Q: The target is a lysophospholipase from Actinomycetes: MRICVIGDELTAGMGDARGLGWVGRVIARTPTEEPAFVAQLAVPHENTTELSARWETETQRRFTPMADNRLVLGLGATDLEEGLSLARSRLNLANILDGASSNRIACFVVGPPPRTDLDADTLAALSDAFADVCHRRHIPYVETFAPLRAHEQWHADVAASDGVHPGQAGYGLLAWLVLHNGWHSWLGLPEAG

The starting design is a 63-residue minibinder: MSEQEKIVEVTHINSSGDTFIIRAKKKDAESILRFADFLKDQSAEIQKDWLLDLADEVEVEKK

How does it sit?

A: Two binder helices lie against the target. The first brings Phe35, Phe38 and Leu39 to the surface around target Leu173 and Trp176. The second adds Trp50 there, while binder Asp49, Asp53 and nearby Asp56 form salt bridges with the target's arginines. All structures and binding outcomes here are computational estimates, not measurements.

Q: Binder Asp53 touches target Leu20 and pairs with Arg25 and Arg29. What does Asp53Gln do?

A: It is computed to be strongly unfavorable, leaving no reliable pose. Neutral glutamine cannot form salt bridges, which probably matters beside two arginines.

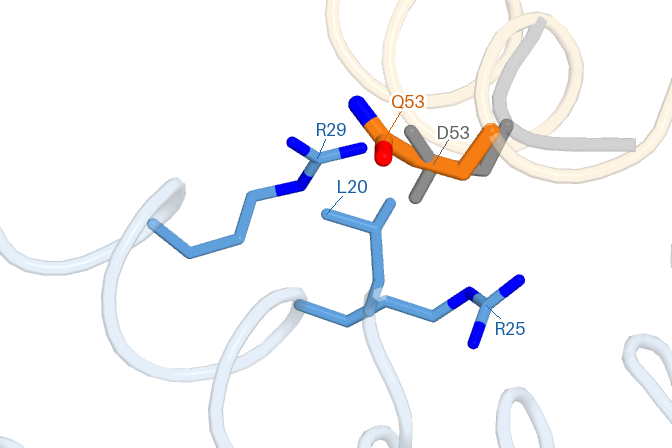
Asp53Gln near target Leu20, Arg25 and Arg29, with the old side chain gray, the new one orange and target residues blue. These views use one predicted model apiece and draw its polar contacts as dashes; the description keeps to bonds found in a majority of the models.

Q: What about Phe38Tyr, where the ring rests against target His151, Leu173 and Trp176?

A: A weaker binder is expected, and its placement is uncertain. The added hydroxyl may be awkward to accommodate on this largely nonpolar surface.

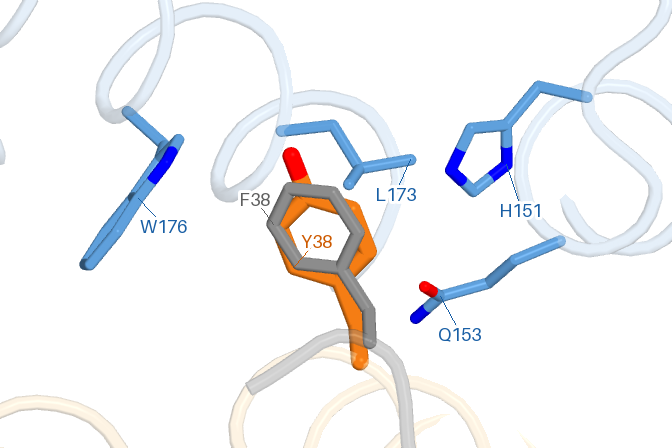
Phe38Tyr with target His151, Leu173 and Trp176.

Q: Suppose Ser31Tyr, Phe38Leu, Leu54Tyr and Ala55Trp come together. In that order, the old residues hydrogen-bond to target Asp157, cover the Trp176 patch, contact Arg18 and Gln168, and graze Arg18.

A: The set is computed to be highly unfavorable, with no dependable pose. Three larger side chains could crowd the interface while Leu38 covers less, but their effects cannot be separated.

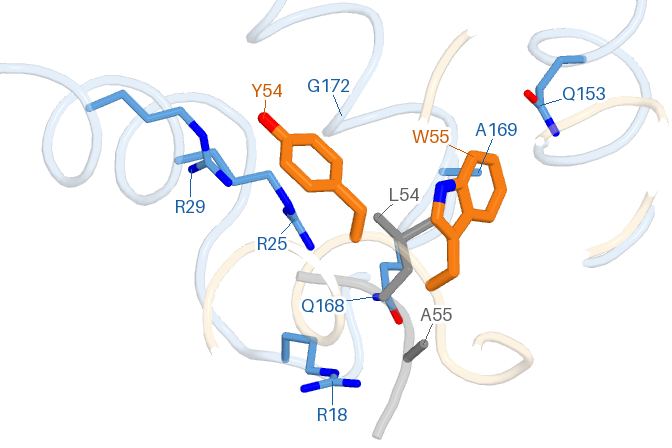
Leu54Tyr and Ala55Trp amid target Arg18, Arg25 and Gln168.

Q: Binder Leu54 packs against target Gln168 and has a backbone hydrogen bond with Arg18. How does Leu54Phe fare?

A: Predicted binding is about the same, so the starting design remains the current lead. The ring keeps both contacts and reaches target Arg25 and Ala169, suggesting spare room but little reward for filling it.

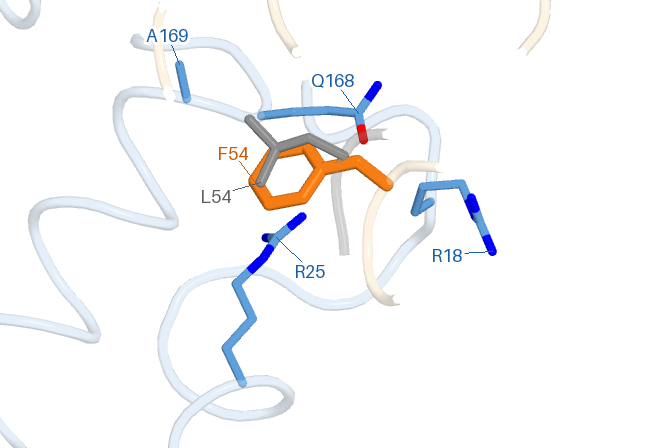
Leu54Phe with target Arg18, Arg25, Gln168 and Ala169.

Q: And Leu54Arg, at that same spot by target Arg18 and Gln168?

A: This variant is expected to be a much weaker binder and cannot be placed reliably. Since phenylalanine fits, the likelier problem is positive charge near the target's arginines.

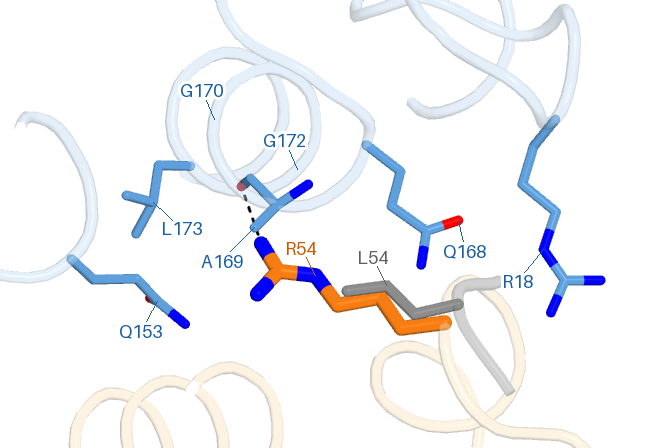
Leu54Arg near target Arg18, Gln168 and Ala169.

Q: Take Leu39Phe, Ile46Val and Asp53Ser. Leu39 leans on target Trp176, Ile46 skims Gly193, and Asp53 pairs with Arg25 and Arg29.

A: Together they are computed to be unfavorable, and the pose is unclear. Losing the acid is a plausible cause, though the bulkier residue at 39 could also contribute.

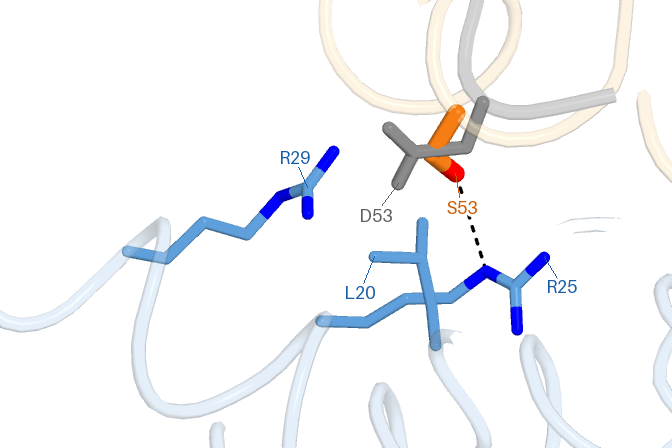
Asp53Ser beside target Leu20, Arg25 and Arg29.

Q: What of Ser31Val, Arg34Lys, Phe35Trp and Leu54Val? Ser31 bonds to target Asp157, Arg34 touches Gln153 and Ala156, Phe35 covers Ala169, Gly172 and Leu173, and Leu54 meets Arg18 and Gln168.

A: The expectation is a weaker binder, without a trustworthy pose. Tryptophan may be too large for the site at 35, but no mutation is isolated.

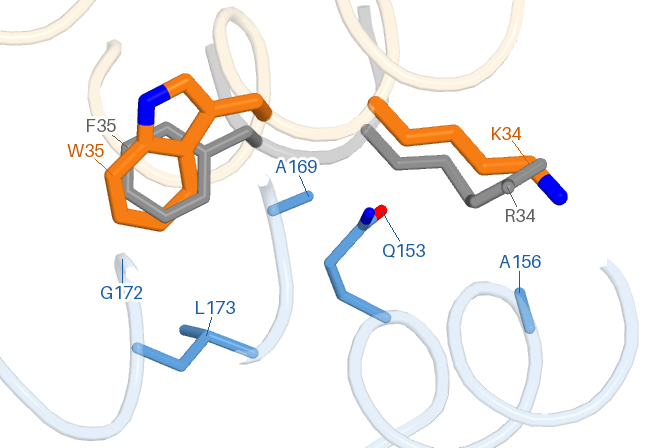
Phe35Trp and Arg34Lys with target Gln153, Ala156, Gly172 and Leu173.

Q: Consider Arg34Gln, Ile46Val, Asp53Glu and Leu54Met. The original residues lie by target Gln153 and Ala156, by Gly193, by Leu20, Arg25 and Arg29, and by Arg18 and Gln168, respectively.

A: This combination is computed to be favorable and becomes the current lead. Glu53 keeps both salt bridges and adds a backbone hydrogen bond with target Arg25. Met54 moves its backbone bond to target Gln168 and reaches Ala169, while binder Ala55 bonds to Arg18. Some contacts go, including binder Ser31's bond to target Asp157. Retaining the acid while adjusting nearby packing may help, but the credit belongs to the set.

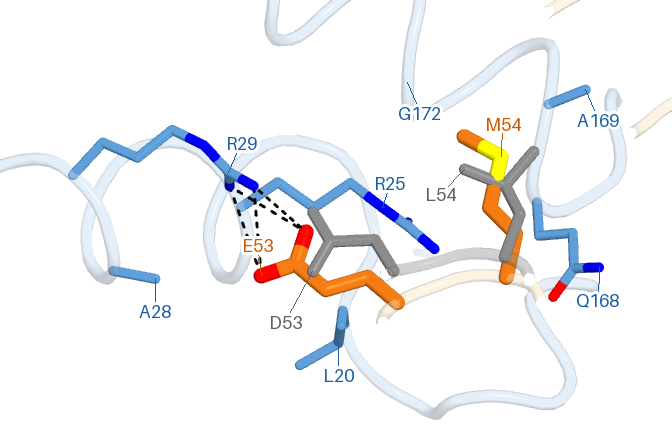
Asp53Glu and Leu54Met with target Arg25, Arg29, Gln168 and Ala169.

Q: Now Gln34 touches target Gln153, Glu53 pairs with Arg25 and Arg29, and Met54 contacts Gln168 and Ala169. What follows from Gln34Arg, Glu53Asp and Met54Ile?

A: Expected binding is essentially unchanged, and the current lead stays. Arg34 gains a salt bridge with target Asp157, Asp53 holds both arginines, and Ile54 still meets Gln168. Binder Ser31 and Phe35 lose contacts with target Gln153, so gains and losses may cancel.

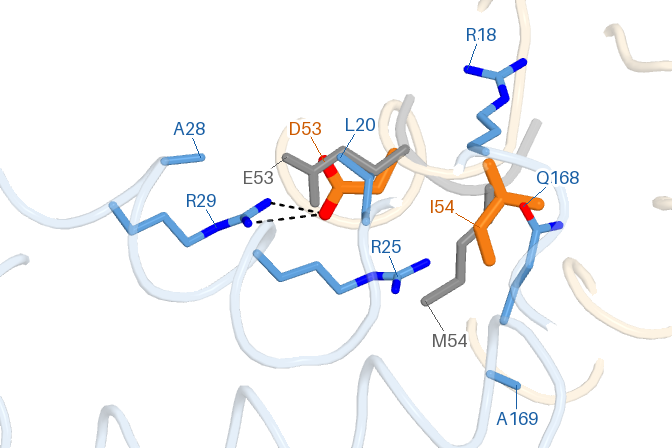
Glu53Asp and Met54Ile near target Arg18, Arg25, Arg29 and Gln168.

Q: How about Ile32Pro, Gln34Asn, Gln42Asn and Ala55Val? Ile32 brushes target Gln168, Gln34 meets Gln153, Gln42 rests on Trp176, and Ala55 has a backbone bond with Arg18.

A: They are computed to be very unfavorable, and no clear pose emerges. Proline could disrupt the first helix, and the shorter asparagines may not reach their partners.

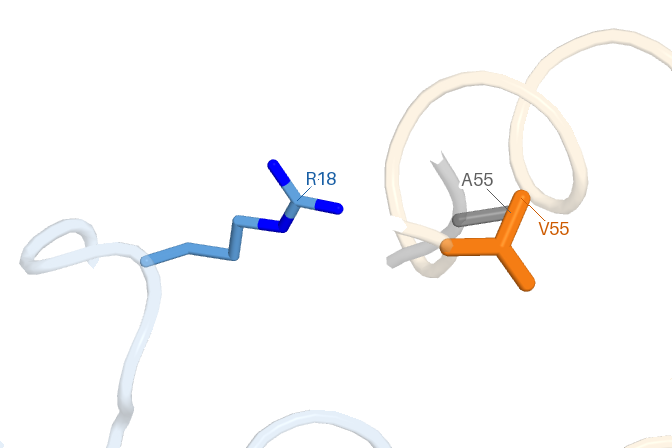
Ala55Val beside target Arg18, with the variant overlaid on the earlier design's pose.

Q: Binder Phe35 lies against target Gln153, Gly172 and Leu173. What happens with Phe35Lys?

A: A far weaker binder is expected, with no settled placement. Glycine has no side chain, leaving a surface that a flat ring can cover; lysine probably covers it poorly and brings charge into nonpolar surroundings.

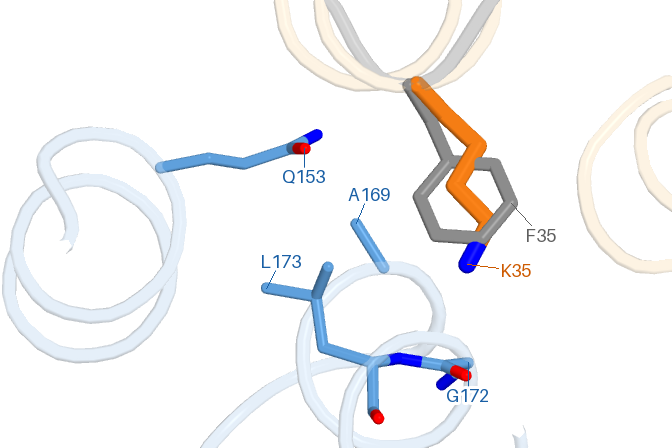
Phe35Lys overlaid on the earlier design's pose, with target Gln153, Gly172 and Leu173.

Q: And Gln34Met, where glutamine packs only against target Gln153?

A: It is expected to be a stronger binder and takes over as the current lead. Met34 spans target Glu152, Gln153 and Ala156, and backbone hydrogen bonds appear from binder Phe35 to Gln153 and binder Met54 to Arg18. The flexible, nonpolar chain likely suits the alanine and the carbon stems of its polar neighbors.

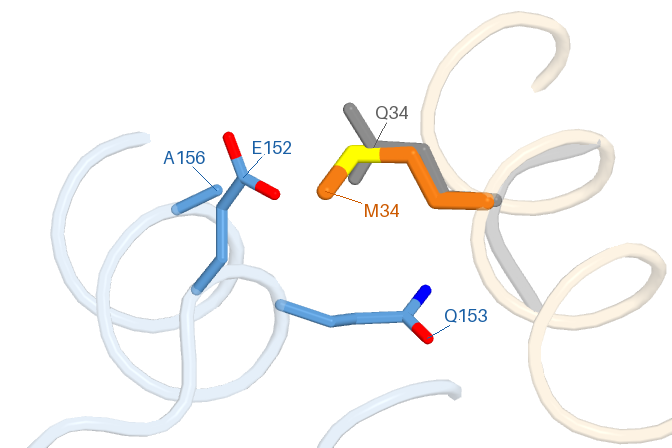
Gln34Met with target Glu152, Gln153 and Ala156.

Q: What do Asp28Lys, Phe35Met, Phe38Gln and Gln42Met do? Asp28 grazes target Gln168, both phenylalanines touch Leu173, and Phe38 and Gln42 meet Trp176.

A: The result is computed to be sharply unfavorable, with the pose unresolved. Removing two central rings is the likely cost, although the other mutations may share the blame.

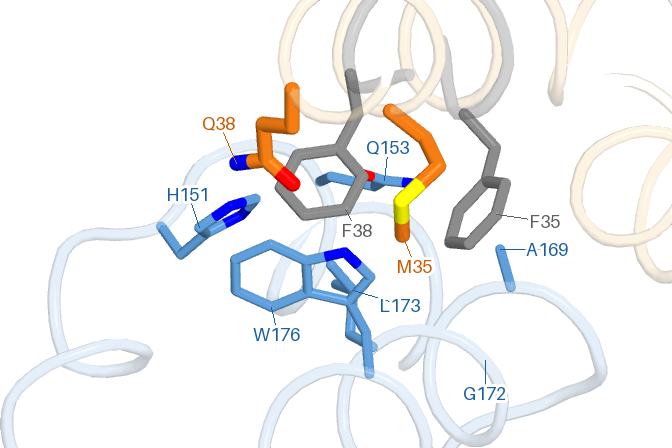
Phe35Met and Phe38Gln near target Gly172, Leu173 and Trp176.

Q: Take Ser31Thr, Phe35Tyr, Asp49Arg and Glu53Asp. Ser31 and Phe35 have backbone bonds with target Gln153, while both acids pair with Arg29 and Glu53 also with Arg25.

A: This variant is expected to be a weaker binder. Thr31 and Tyr35 keep their bonds and Asp53 its salt bridges. Arg49 bonds to the backbone of target Gly193 but puts positive charge beside Arg29, and binder Met54 loses both backbone bonds. Repulsion is a reasonable, unproven explanation.

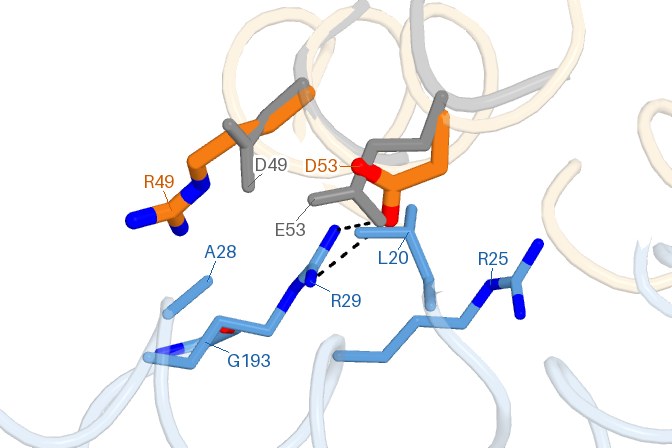
Glu53Asp and Asp49Arg with target Arg25, Arg29 and Gly193.

Q: What about Leu39Phe alone, where leucine touches target Trp176?

A: It is computed to be strongly unfavorable, and no convincing pose remains. This site may lack room for a rigid ring, which would also fit the earlier variant containing Phe39.

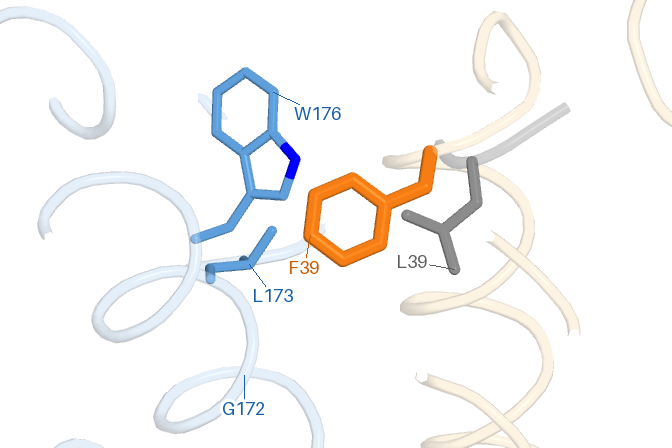
Leu39Phe with target Gly172, Leu173 and Trp176.

Q: And Glu30Asp, Asp49Ser and Glu53Asp? Glu30 has no steady target contact, Asp49 pairs with target Arg29, and Glu53 with Arg25 and Arg29.

A: These are computed to be favorable, giving a new current lead. Ser49 hydrogen-bonds to target Arg29. Asp53 keeps the Arg29 salt bridge, only packs against Arg25, and gains a backbone bond with Arg18. Binder Val46 reaches target Trp176, Met54 loses its backbone bonds, and Asp30 makes no steady contact. Position 49 apparently needs no acid, but these contacts do not clearly explain the gain.

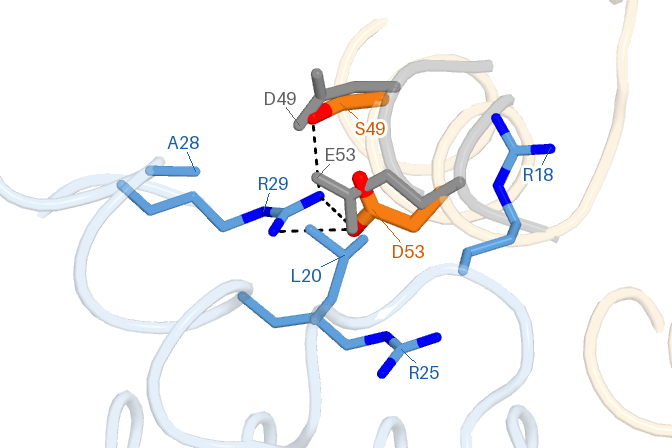
Glu53Asp and Asp49Ser near target Arg18, Arg25 and Arg29.

Q: What comes of Met34Lys, Phe35Met, Trp50Phe and Ala55Gln? Met34 and Phe35 flank target Gln153, Trp50 spans Arg29, Gly172, Ala175, Trp176 and Leu179, and Ala55 skims Arg18.

A: A much weaker binder is expected, with no reliable pose. Shrinking Trp50 and removing the Phe35 ring probably strip away central packing, though neither is changed alone.

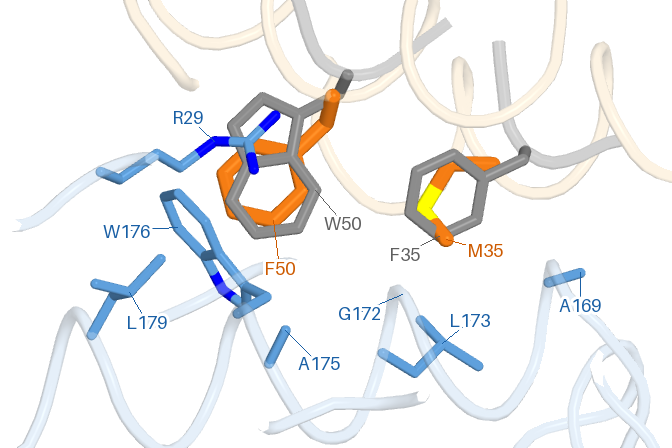
Trp50Phe and Phe35Met with target Arg29, Gly172, Trp176 and Leu179.

Q: Which design comes out best overall?

A: The current lead, carrying Glu30Asp, Arg34Met, Ile46Val, Asp49Ser and Leu54Met relative to the start. It is expected to be a far stronger binder than the starting design, and its interface is predicted with confidence.

Its sequence is: MSEQEKIVEVTHINSSGDTFIIRAKKKDADSILMFADFLKDQSAEVQKSWLLDMADEVEVEKK

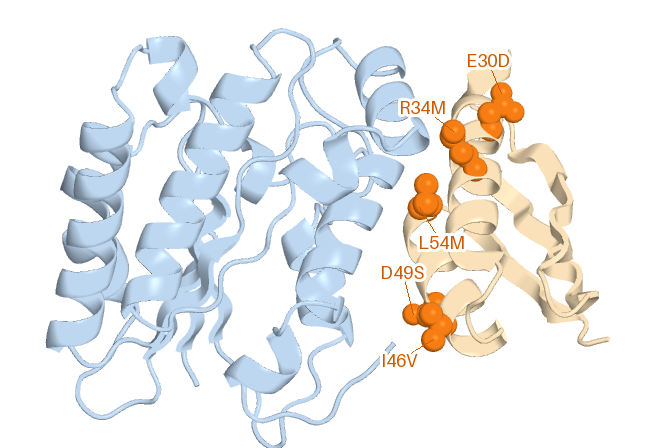
The final complex, with the target pale blue, the binder pale orange and side chains that differ from the start as orange spheres.

Q: What does this target want from a binder?

A: The predictions favor a nonpolar center of binder Phe35, Phe38, Leu39 and Trp50 over the target helix bearing Gly172, Leu173 and Trp176. They favor methionine at binder position 34, against target Glu152, Gln153 and Ala156, and a nonpolar residue such as methionine at 54, by target Gln168.

Along the target's arginines, they favor an acid at binder position 53 and accept serine at 49; binder Asp56, never varied, pairs with target Arg18. They disfavor positive charge at 35 and 54, and probably at 49, as well as a neutral residue at 53, tyrosine at 38 and phenylalanine at 39.